A binder at this site had to reconcile two kinds of chemistry. The target, nicotinamide-nucleotide adenylyltransferase from the Patescibacteria group, presented strands and loops whose backbone needed hydrogen-bond partners, beside helices where nonpolar side chains lay among charged ones. Every binding verdict here was calculated from structures that were themselves predicted, and nothing was measured.

Target sequence: MYKNALFIGRFQPFHNGHLYILQKCLELAERVVILVAKAEAQGEENDPWGVSDRKRMVCEAIRQIGVEKRVTHIFSCPDYPSDKKWLSEVKKRVGAFDVVVSNNEWTLGVFRNAGYTVVESGLHNREELEGVKVRKLMREGKVQWRERVPREIVKLFDNNDIEMIRS

Starting minibinder, 74 residues: MEELLKFAQTEENLIRAAKILKKNGGDFDKAHKAAKEEKDEILIDIIDNLKDHYDNGDFTDENREKILELAEKV

The two are predicted to dock like this:
């Protein structure tokens, strides 16, 4: 078992595909560090929620499955034009880690090319495609998005703690 | 220090958190506000992490006392 797994995602929103990856991290490592990517993004079609809302979603997902003691940190990191600069900024935040778990091809490539151990979890870019579907269902007013998102995060939207997106 | 490193991931980040907590009387909300005023995105995340663990019972009052003592040494 590894000591530290790194899980990177945009979480726009946090959905059940992300929960699956988090559980995979917990199978592979004693502790998990979560990095909220593209921290500067908000109010855009593909990035509607700001970093504070996305961190709250992550916290509720952690609470829902009762792993608060094993997810030790949640950091955020903006995008950078350079892969090298981006990786440097990630490392400054998270310090040492033993494995990166992702199905994002760009993320896997950056870390693999830098000599880190990576674990591909599931199909190519599936988390990104699931995010698109969830956002589309929300914009169409279709309740089916609720089945794709952890229940505690659904409550954040129902309670107006996080603003629902509209078409 | 080692027991506290799990809350900050790096020694540098632990020291930064210790200093801002000490300056703000050990109060997480005040330290968070101060970090936002400085626009220190990493420190904001660290303080949020510490408060979450405090609320969950992982980061104890004893741990807080130790982190404040660390701030006095550095």
């Amino acid at each position: 078992m590894y000591k530290n797994a790194l899980f990177i995602g945009r979480f726009q929103p946090f959905h059940n595909g992300h929960l699956y990856i988090l559980q995979k991290c917990l199978e592979l490592a004693e502790r998990v560090v979560i990095l909220v990517a593209k921290a500067e993004a908000q109010g855009e079609e593909n990035d509607p929620w700001g970093v504070s809302d996305r961190k709250r979603m992550v916290c509720e997902a952690i609470r829902q499955i009762g792993v608060e003691k094993r997810v030790t940190h949640i950091f955020s990191c903006p995008d950078y034009p350079s892969d090298k600069k981006w990786l440097s900024e990630v490392k400054k935040r998270v310090g040492a880690f033993d494995v990166v778990v992702s199905n994002n091809e760009w993320t896997l490539g950056v870390f693999r090319n830098a000599g880190y151990t990576v674990v591909e979890s599931g199909l190519h870019n599936r988390e990104e495609l699931e995010g698109v579907k969830v956002r589309k269902l929300m914009r169409e007013g279709k309740v089916q998005w609720r089945e794709r998102v952890p229940r505690e995060i659904v409550k954040l939207f129902d309670n107006n703690d996080i603003e629902m997106i509209r078409s | 220090m080692e027991e506290l490193l799990k809350f900050a991931q790096t020694e540098e980040n632990l020291i930064r958190a210790a200093k801002i907590l000490k300056k703000n009387g050990g109060d997480f909300d005040k330290a968070h506000k101060a970090a936002k005023e400085e626009k220190d995105e990493i420190l904001i995340d660290i303080i949020d992490n510490l408060k979450d663990h405090y609320d969950n019972g992982d980061f104890t009052d004893e741990n807080r006392e130790k982190i404040l003592e660390l701030a006095e040494k550095v």

Trial 1 made the change D45H in binder helix 4, and the variant was predicted to bind less avidly than the start, which was the current lead. The aspartate had formed a salt bridge with target K55, rested against F75 and hydrogen-bonded to both backbone and side chain of S76. Histidine gave no reliable model of the complex, plausibly because that network needed a carboxylate.

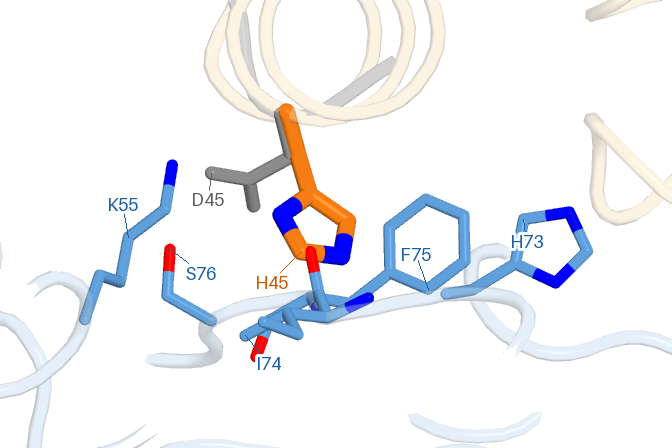
D45H laid onto the earlier pose near target K55, F75 and S76, with the old side chain gray, the new one orange and target residues blue. The close-ups each come from a single predicted structure, whose polar contacts are dashed; the description keeps to bonds found in a majority of the models.

Trial 2 combined F7Y, D48H and N49F, for a predicted loss in affinity. Binder F7 had made a backbone hydrogen bond to target H73, D48 had paired with target K55, and N49 had bonded to the backbone of target I74. The variant could not be placed with confidence, and no single change could be blamed.

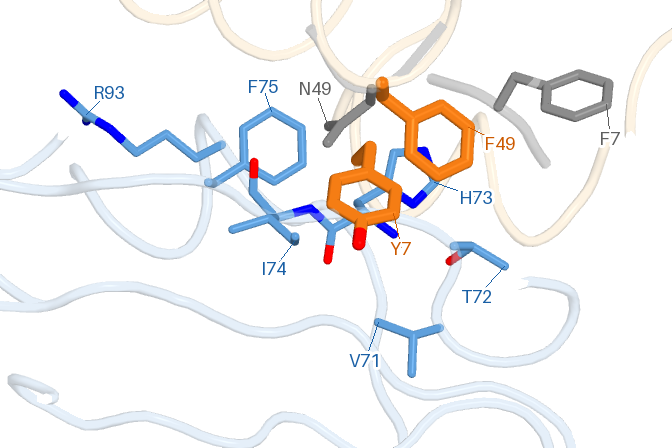
F7Y and N49F laid onto the earlier pose, near target V71 to F75.

Following D58V in trial 3, the modelled complex was about equally stable, and the change was not kept. This binder loop position gave up its salt bridge to target K69 but still lay against the lysine, suggesting that the charge pair added little.

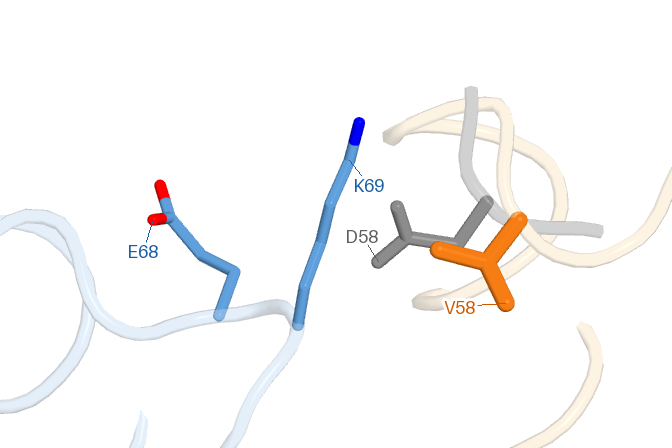
D58V beside target E68 and K69.

With Q9H, D48H and H53N, the binder of trial 4 was expected to bind less avidly than the current lead. Binder Q9 had hydrogen-bonded to target H73 and the V94 backbone, and H53 to the target T72 backbone. No dependable pose emerged. Removing the charge opposite target K55 was one possible cause, shared with trial 2.

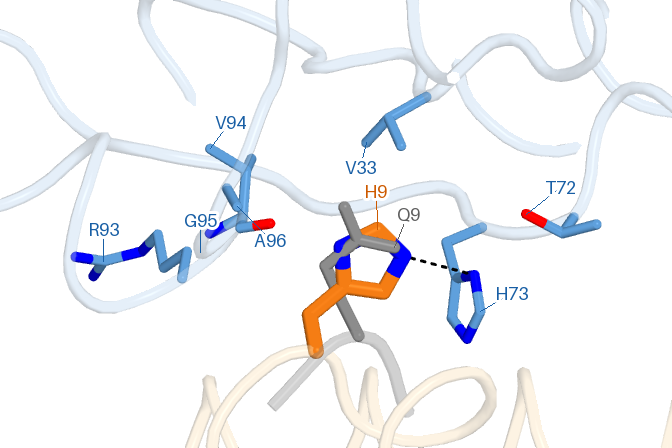
Q9H near target H73, V94 and G95.

Trial 5 brought Q9L, N49M and N56K, and the prediction was a drop in affinity. Leucine and methionine could not reproduce the amides' hydrogen bonds to the target, while binder N56 had only grazed target E68. Without a trustworthy complex, the cause stayed open.

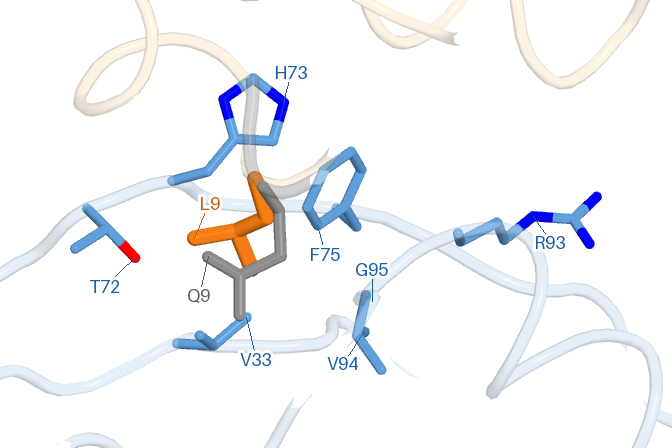
Q9L near target H73, F75 and V94.

After F7E, D52F and D58V in trial 6, the complex was computed to be far more stable, and this variant became the current lead. In helix 1, binder E7 formed salt bridges with target K3 and R31 and a backbone-to-backbone hydrogen bond with A96. In helix 4, where D52 had hardly reached target C59, F52 nestled against C59, I62, R63 and E68. Binder V58 met target E68 and K69.

The pose shifted, bringing binder L4, A8 and N49 to target T72, while K6 lost target H73 and I46 lost target F75. An acid beside basic residues and a ring covering nonpolar surface both made chemical sense, but their contributions were not separated.

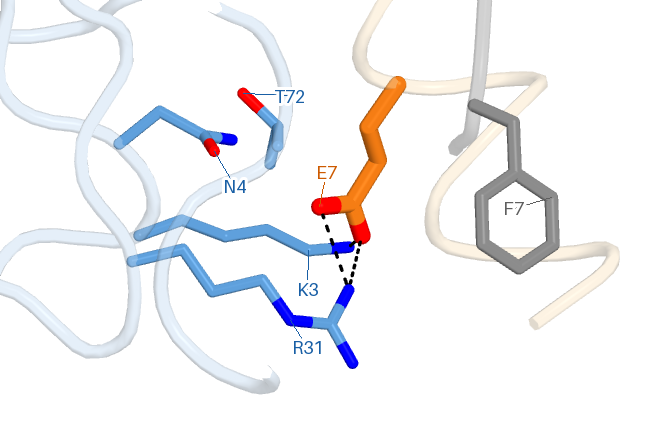
F7E near target K3 and R31, with the old binder laid onto the new pose.

Trial 7 added E3Q, E7S and V58K, and the binder was predicted to hold the target far less avidly than the current lead. Serine lost the salt bridges to target K3 and R31 and only brushed A96. Binder K58 bonded to the target K69 backbone but brought like charges together. Binder position 3 made no lasting contact either way, so the other two changes were likelier causes.

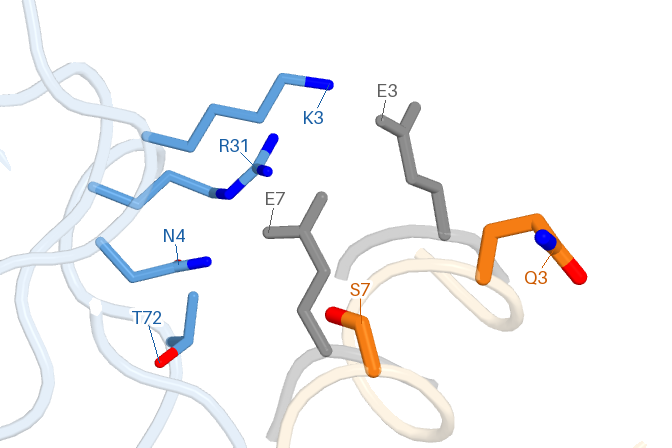
E7S and E3Q with target K3, N4, R31 and T72.

Trial 8 tested Q9G alone, for a predicted gain in affinity, and it became the current lead. Glycine gave up the glutamine's hydrogen bond and packing with target H73, leaving only glancing contacts. In exchange, binder L5 settled against H73 with a backbone hydrogen bond and I46 regained target F75, although L4 and N49 lost contacts with target T72. Removing the side chain apparently let helix 1 seat better.

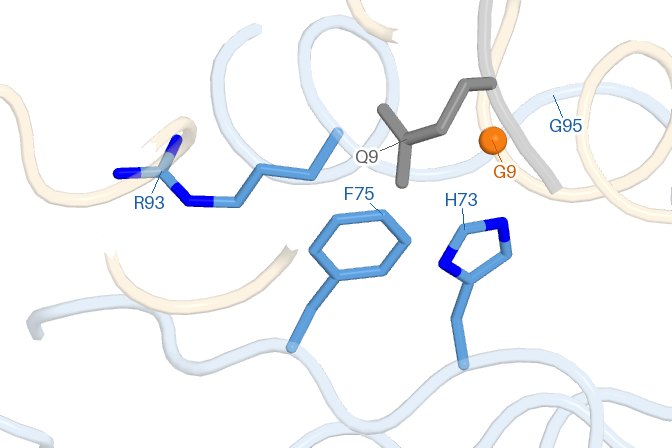
Q9G among target H73, F75, R93 and G95.

Following T10H, F52Q and V58K in trial 9, the modelled complex was far less stable. Binder H10 gained hydrogen bonds to the backbone of target K91 and V94, but Q52 lost the ring's packing against target C59, I62 and E68, and K58 kept only target K69. The new polar bonds apparently could not offset the losses, which included the contact of binder I46 with target F75.

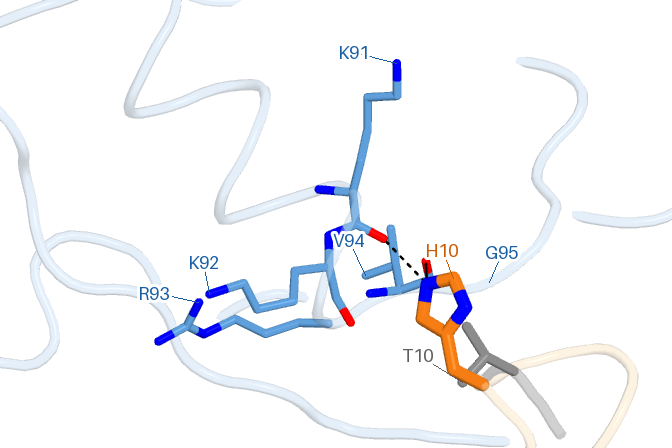
T10H beside target K91 to G95.

The binder of trial 10, with E7Q, A8G and F52L, was expected to bind far less avidly than the current lead. Neutral Q7 lost the salt bridge to target K3, and binder positions 7 and 8 lost their backbone bonds to target A96 and G95. L52 reached only target C59, suggesting that leucine was too small to span the patch.

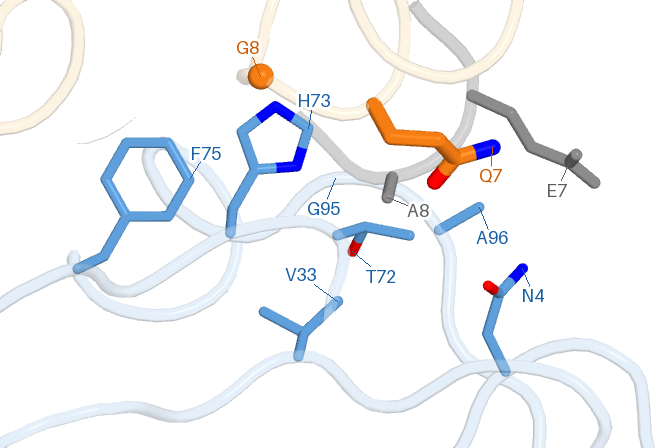
E7Q and A8G near target T72, H73, G95 and A96.

Trial 11 combined D45Y, I46V and V58Q, for a large predicted loss in affinity. No credible pose was found. Tyrosine removed the carboxylate that had served target K55 and S76, valine shortened the side chain facing target F75, and glutamine replaced a nonpolar contact with target E68 and K69. Any of these could have contributed.

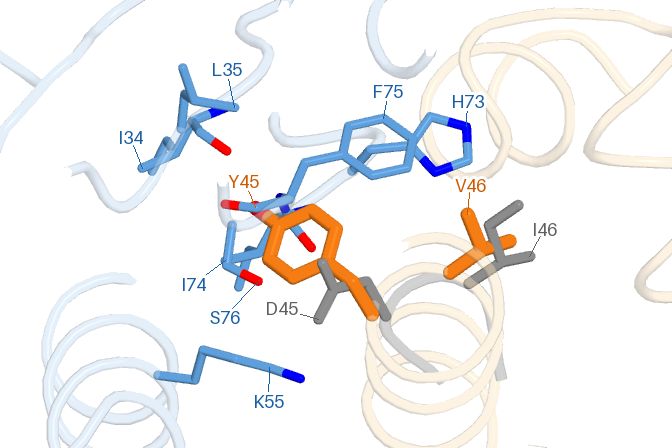
D45Y and I46V laid onto the earlier pose, near target K55, F75 and S76.

With D45L alone in trial 12, the complex was computed to be far less stable, and its geometry was uncertain. Leucine resembled aspartate in shape but offered neither a charge for target K55 nor hydrogen bonds for S76, which pointed to polar chemistry as the requirement here.

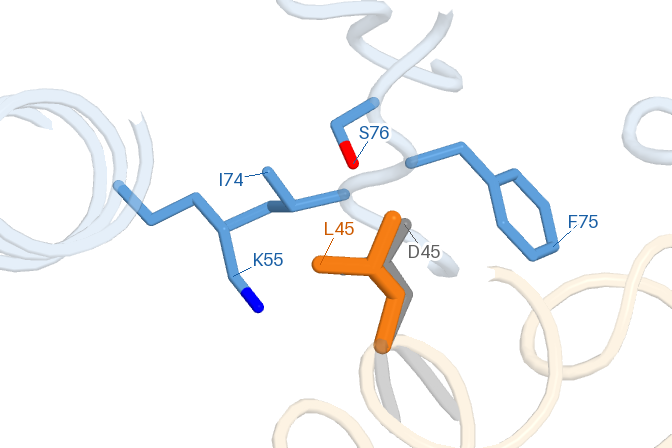
D45L laid onto the earlier pose, near target K55, F75 and S76.

Trial 13 introduced E7S, D45V and H53Y, and the binder was predicted to bind far less avidly than the current lead. The acids facing target K3 and K55 were both gone, as was the histidine that had bonded to the backbone of target E68 and V71. No reliable model showed what the replacements did.

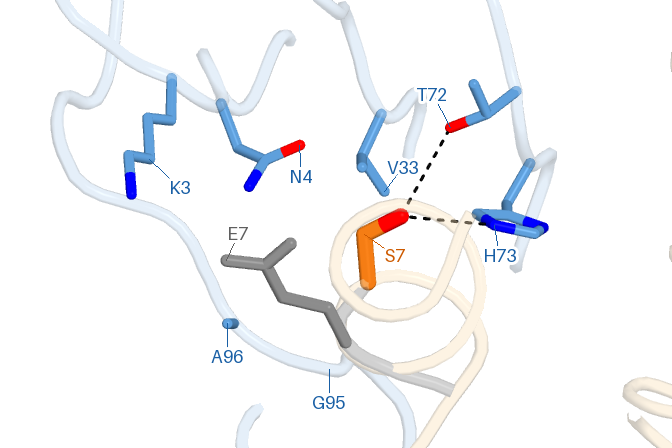
E7S near target K3, T72 and A96.

For N13L, D45N and D48E in trial 14, the forecast was a steep fall in affinity, with no well-defined pose. Binder N13, in helix 2, had bonded to the target K92 backbone, which a leucine side chain could not do. Opposite target K55, N45 kept hydrogen-bonding ability without charge, and E48 kept charge with added length. Their effects could not be told apart.

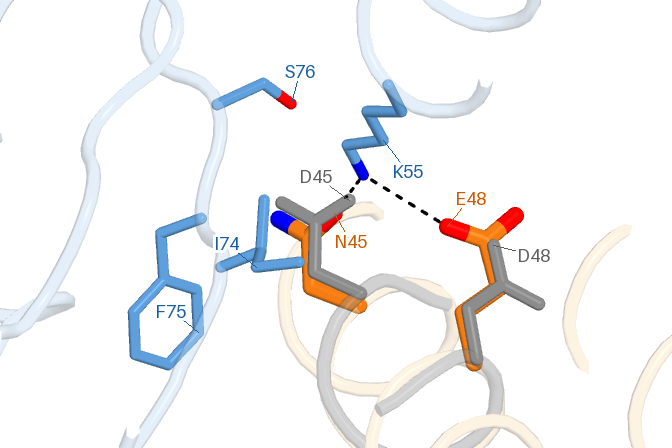
D45N and D48E near target K55, I74, F75 and S76.

Following A8Y in trial 15, the modelled complex was far less stable. Alanine had fitted against target T72 while its backbone bonded to G95. Tyrosine engaged target H73 instead, binder L5 lost its hold there, and E7 traded target K3 for R31. The ring probably disturbed the seating of helix 1.

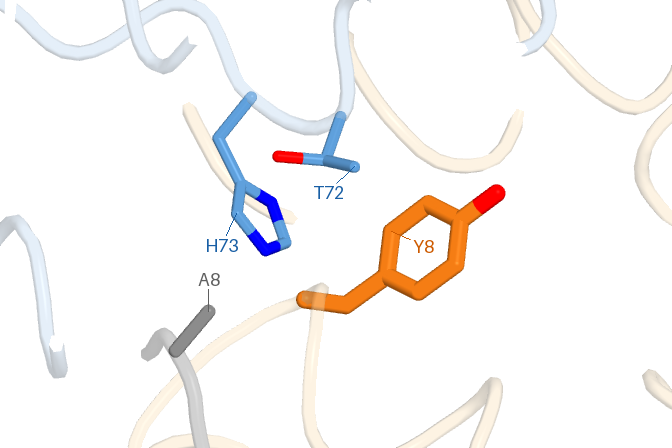
A8Y near target T72 and H73, with the old binder laid onto the new pose.

With L4Y, E7D and A8M, the binder of trial 16 was expected to bind less avidly than the current lead. Y4 found no steady partner, the shorter D7 paired with target R31 rather than K3, and M8 made a backbone bond to target H73 rather than G95. Binder L5 and I46 lost their contacts, again suggesting a displaced helix 1.

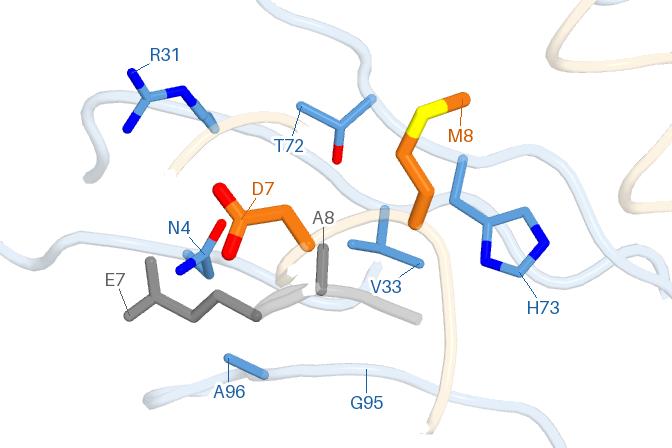
E7D and A8M near target R31, T72, H73 and G95.

Trial 17 combined L4Y, A8F and N49W, and affinity was predicted to fall sharply. Binder W49 spread across target I62 and V71 to I74, bonding to the T72 backbone in place of H73 and I74. Y4 merely skimmed target R31, F8 lost the bond to target G95, and L5 and E7 lost theirs to target H73 and A96. Broader packing apparently did not compensate.

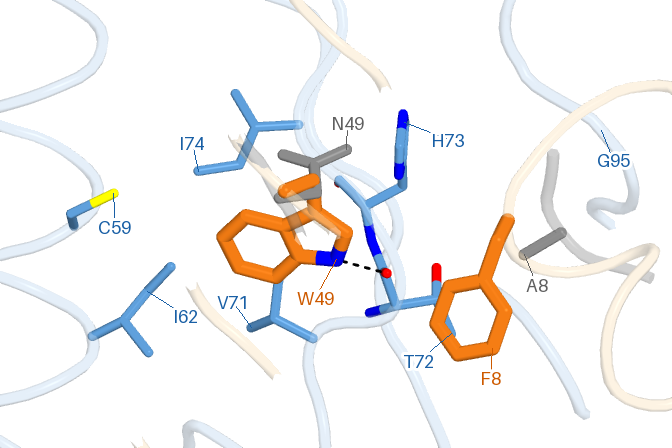
N49W and A8F near target I62, T72, H73 and I74.

The best design overall came from trial 8. It carried F7E, Q9G, D52F and D58V, had a confidently modelled interface, and was predicted to bind far better than the start.

Final sequence: MEELLKEAGTEENLIRAAKILKKNGGDFDKAHKAAKEEKDEILIDIIDNLKFHYDNGVFTDENREKILELAEKV

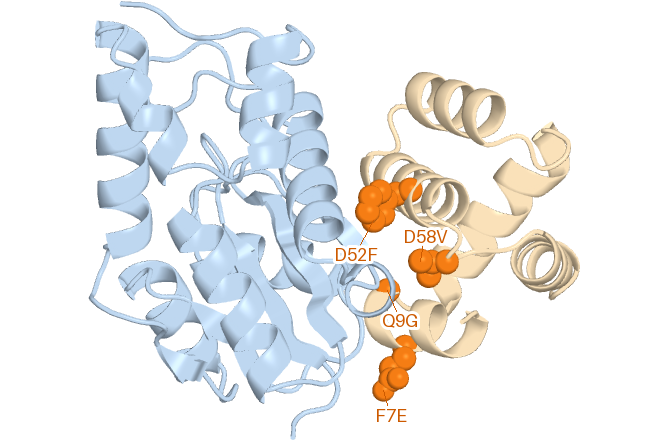
The final complex, with the target pale blue, the binder pale orange and side chains differing from the start as orange spheres.

On binder helix 4, the predictions favored aspartate at 45 for target K55 and S76, since every variant replacing it fared worse. Evidence from combined changes also supported an acid at 48, asparagine at 49 for target H73 and I74, phenylalanine at 52 over target C59 and I62, and histidine at 53 for the nearby target backbone. Binder I46 and V58 supplied nonpolar contact.

On helix 1, they favored glutamate at 7 near target K3, alanine at 8 and glycine at 9, an arrangement that allowed backbone bonds to target H73, G95 and A96. They argued most directly against losing the carboxylate at binder 45 or adding bulk at 8, and more tentatively against a smaller residue at 52 or lysine at 58.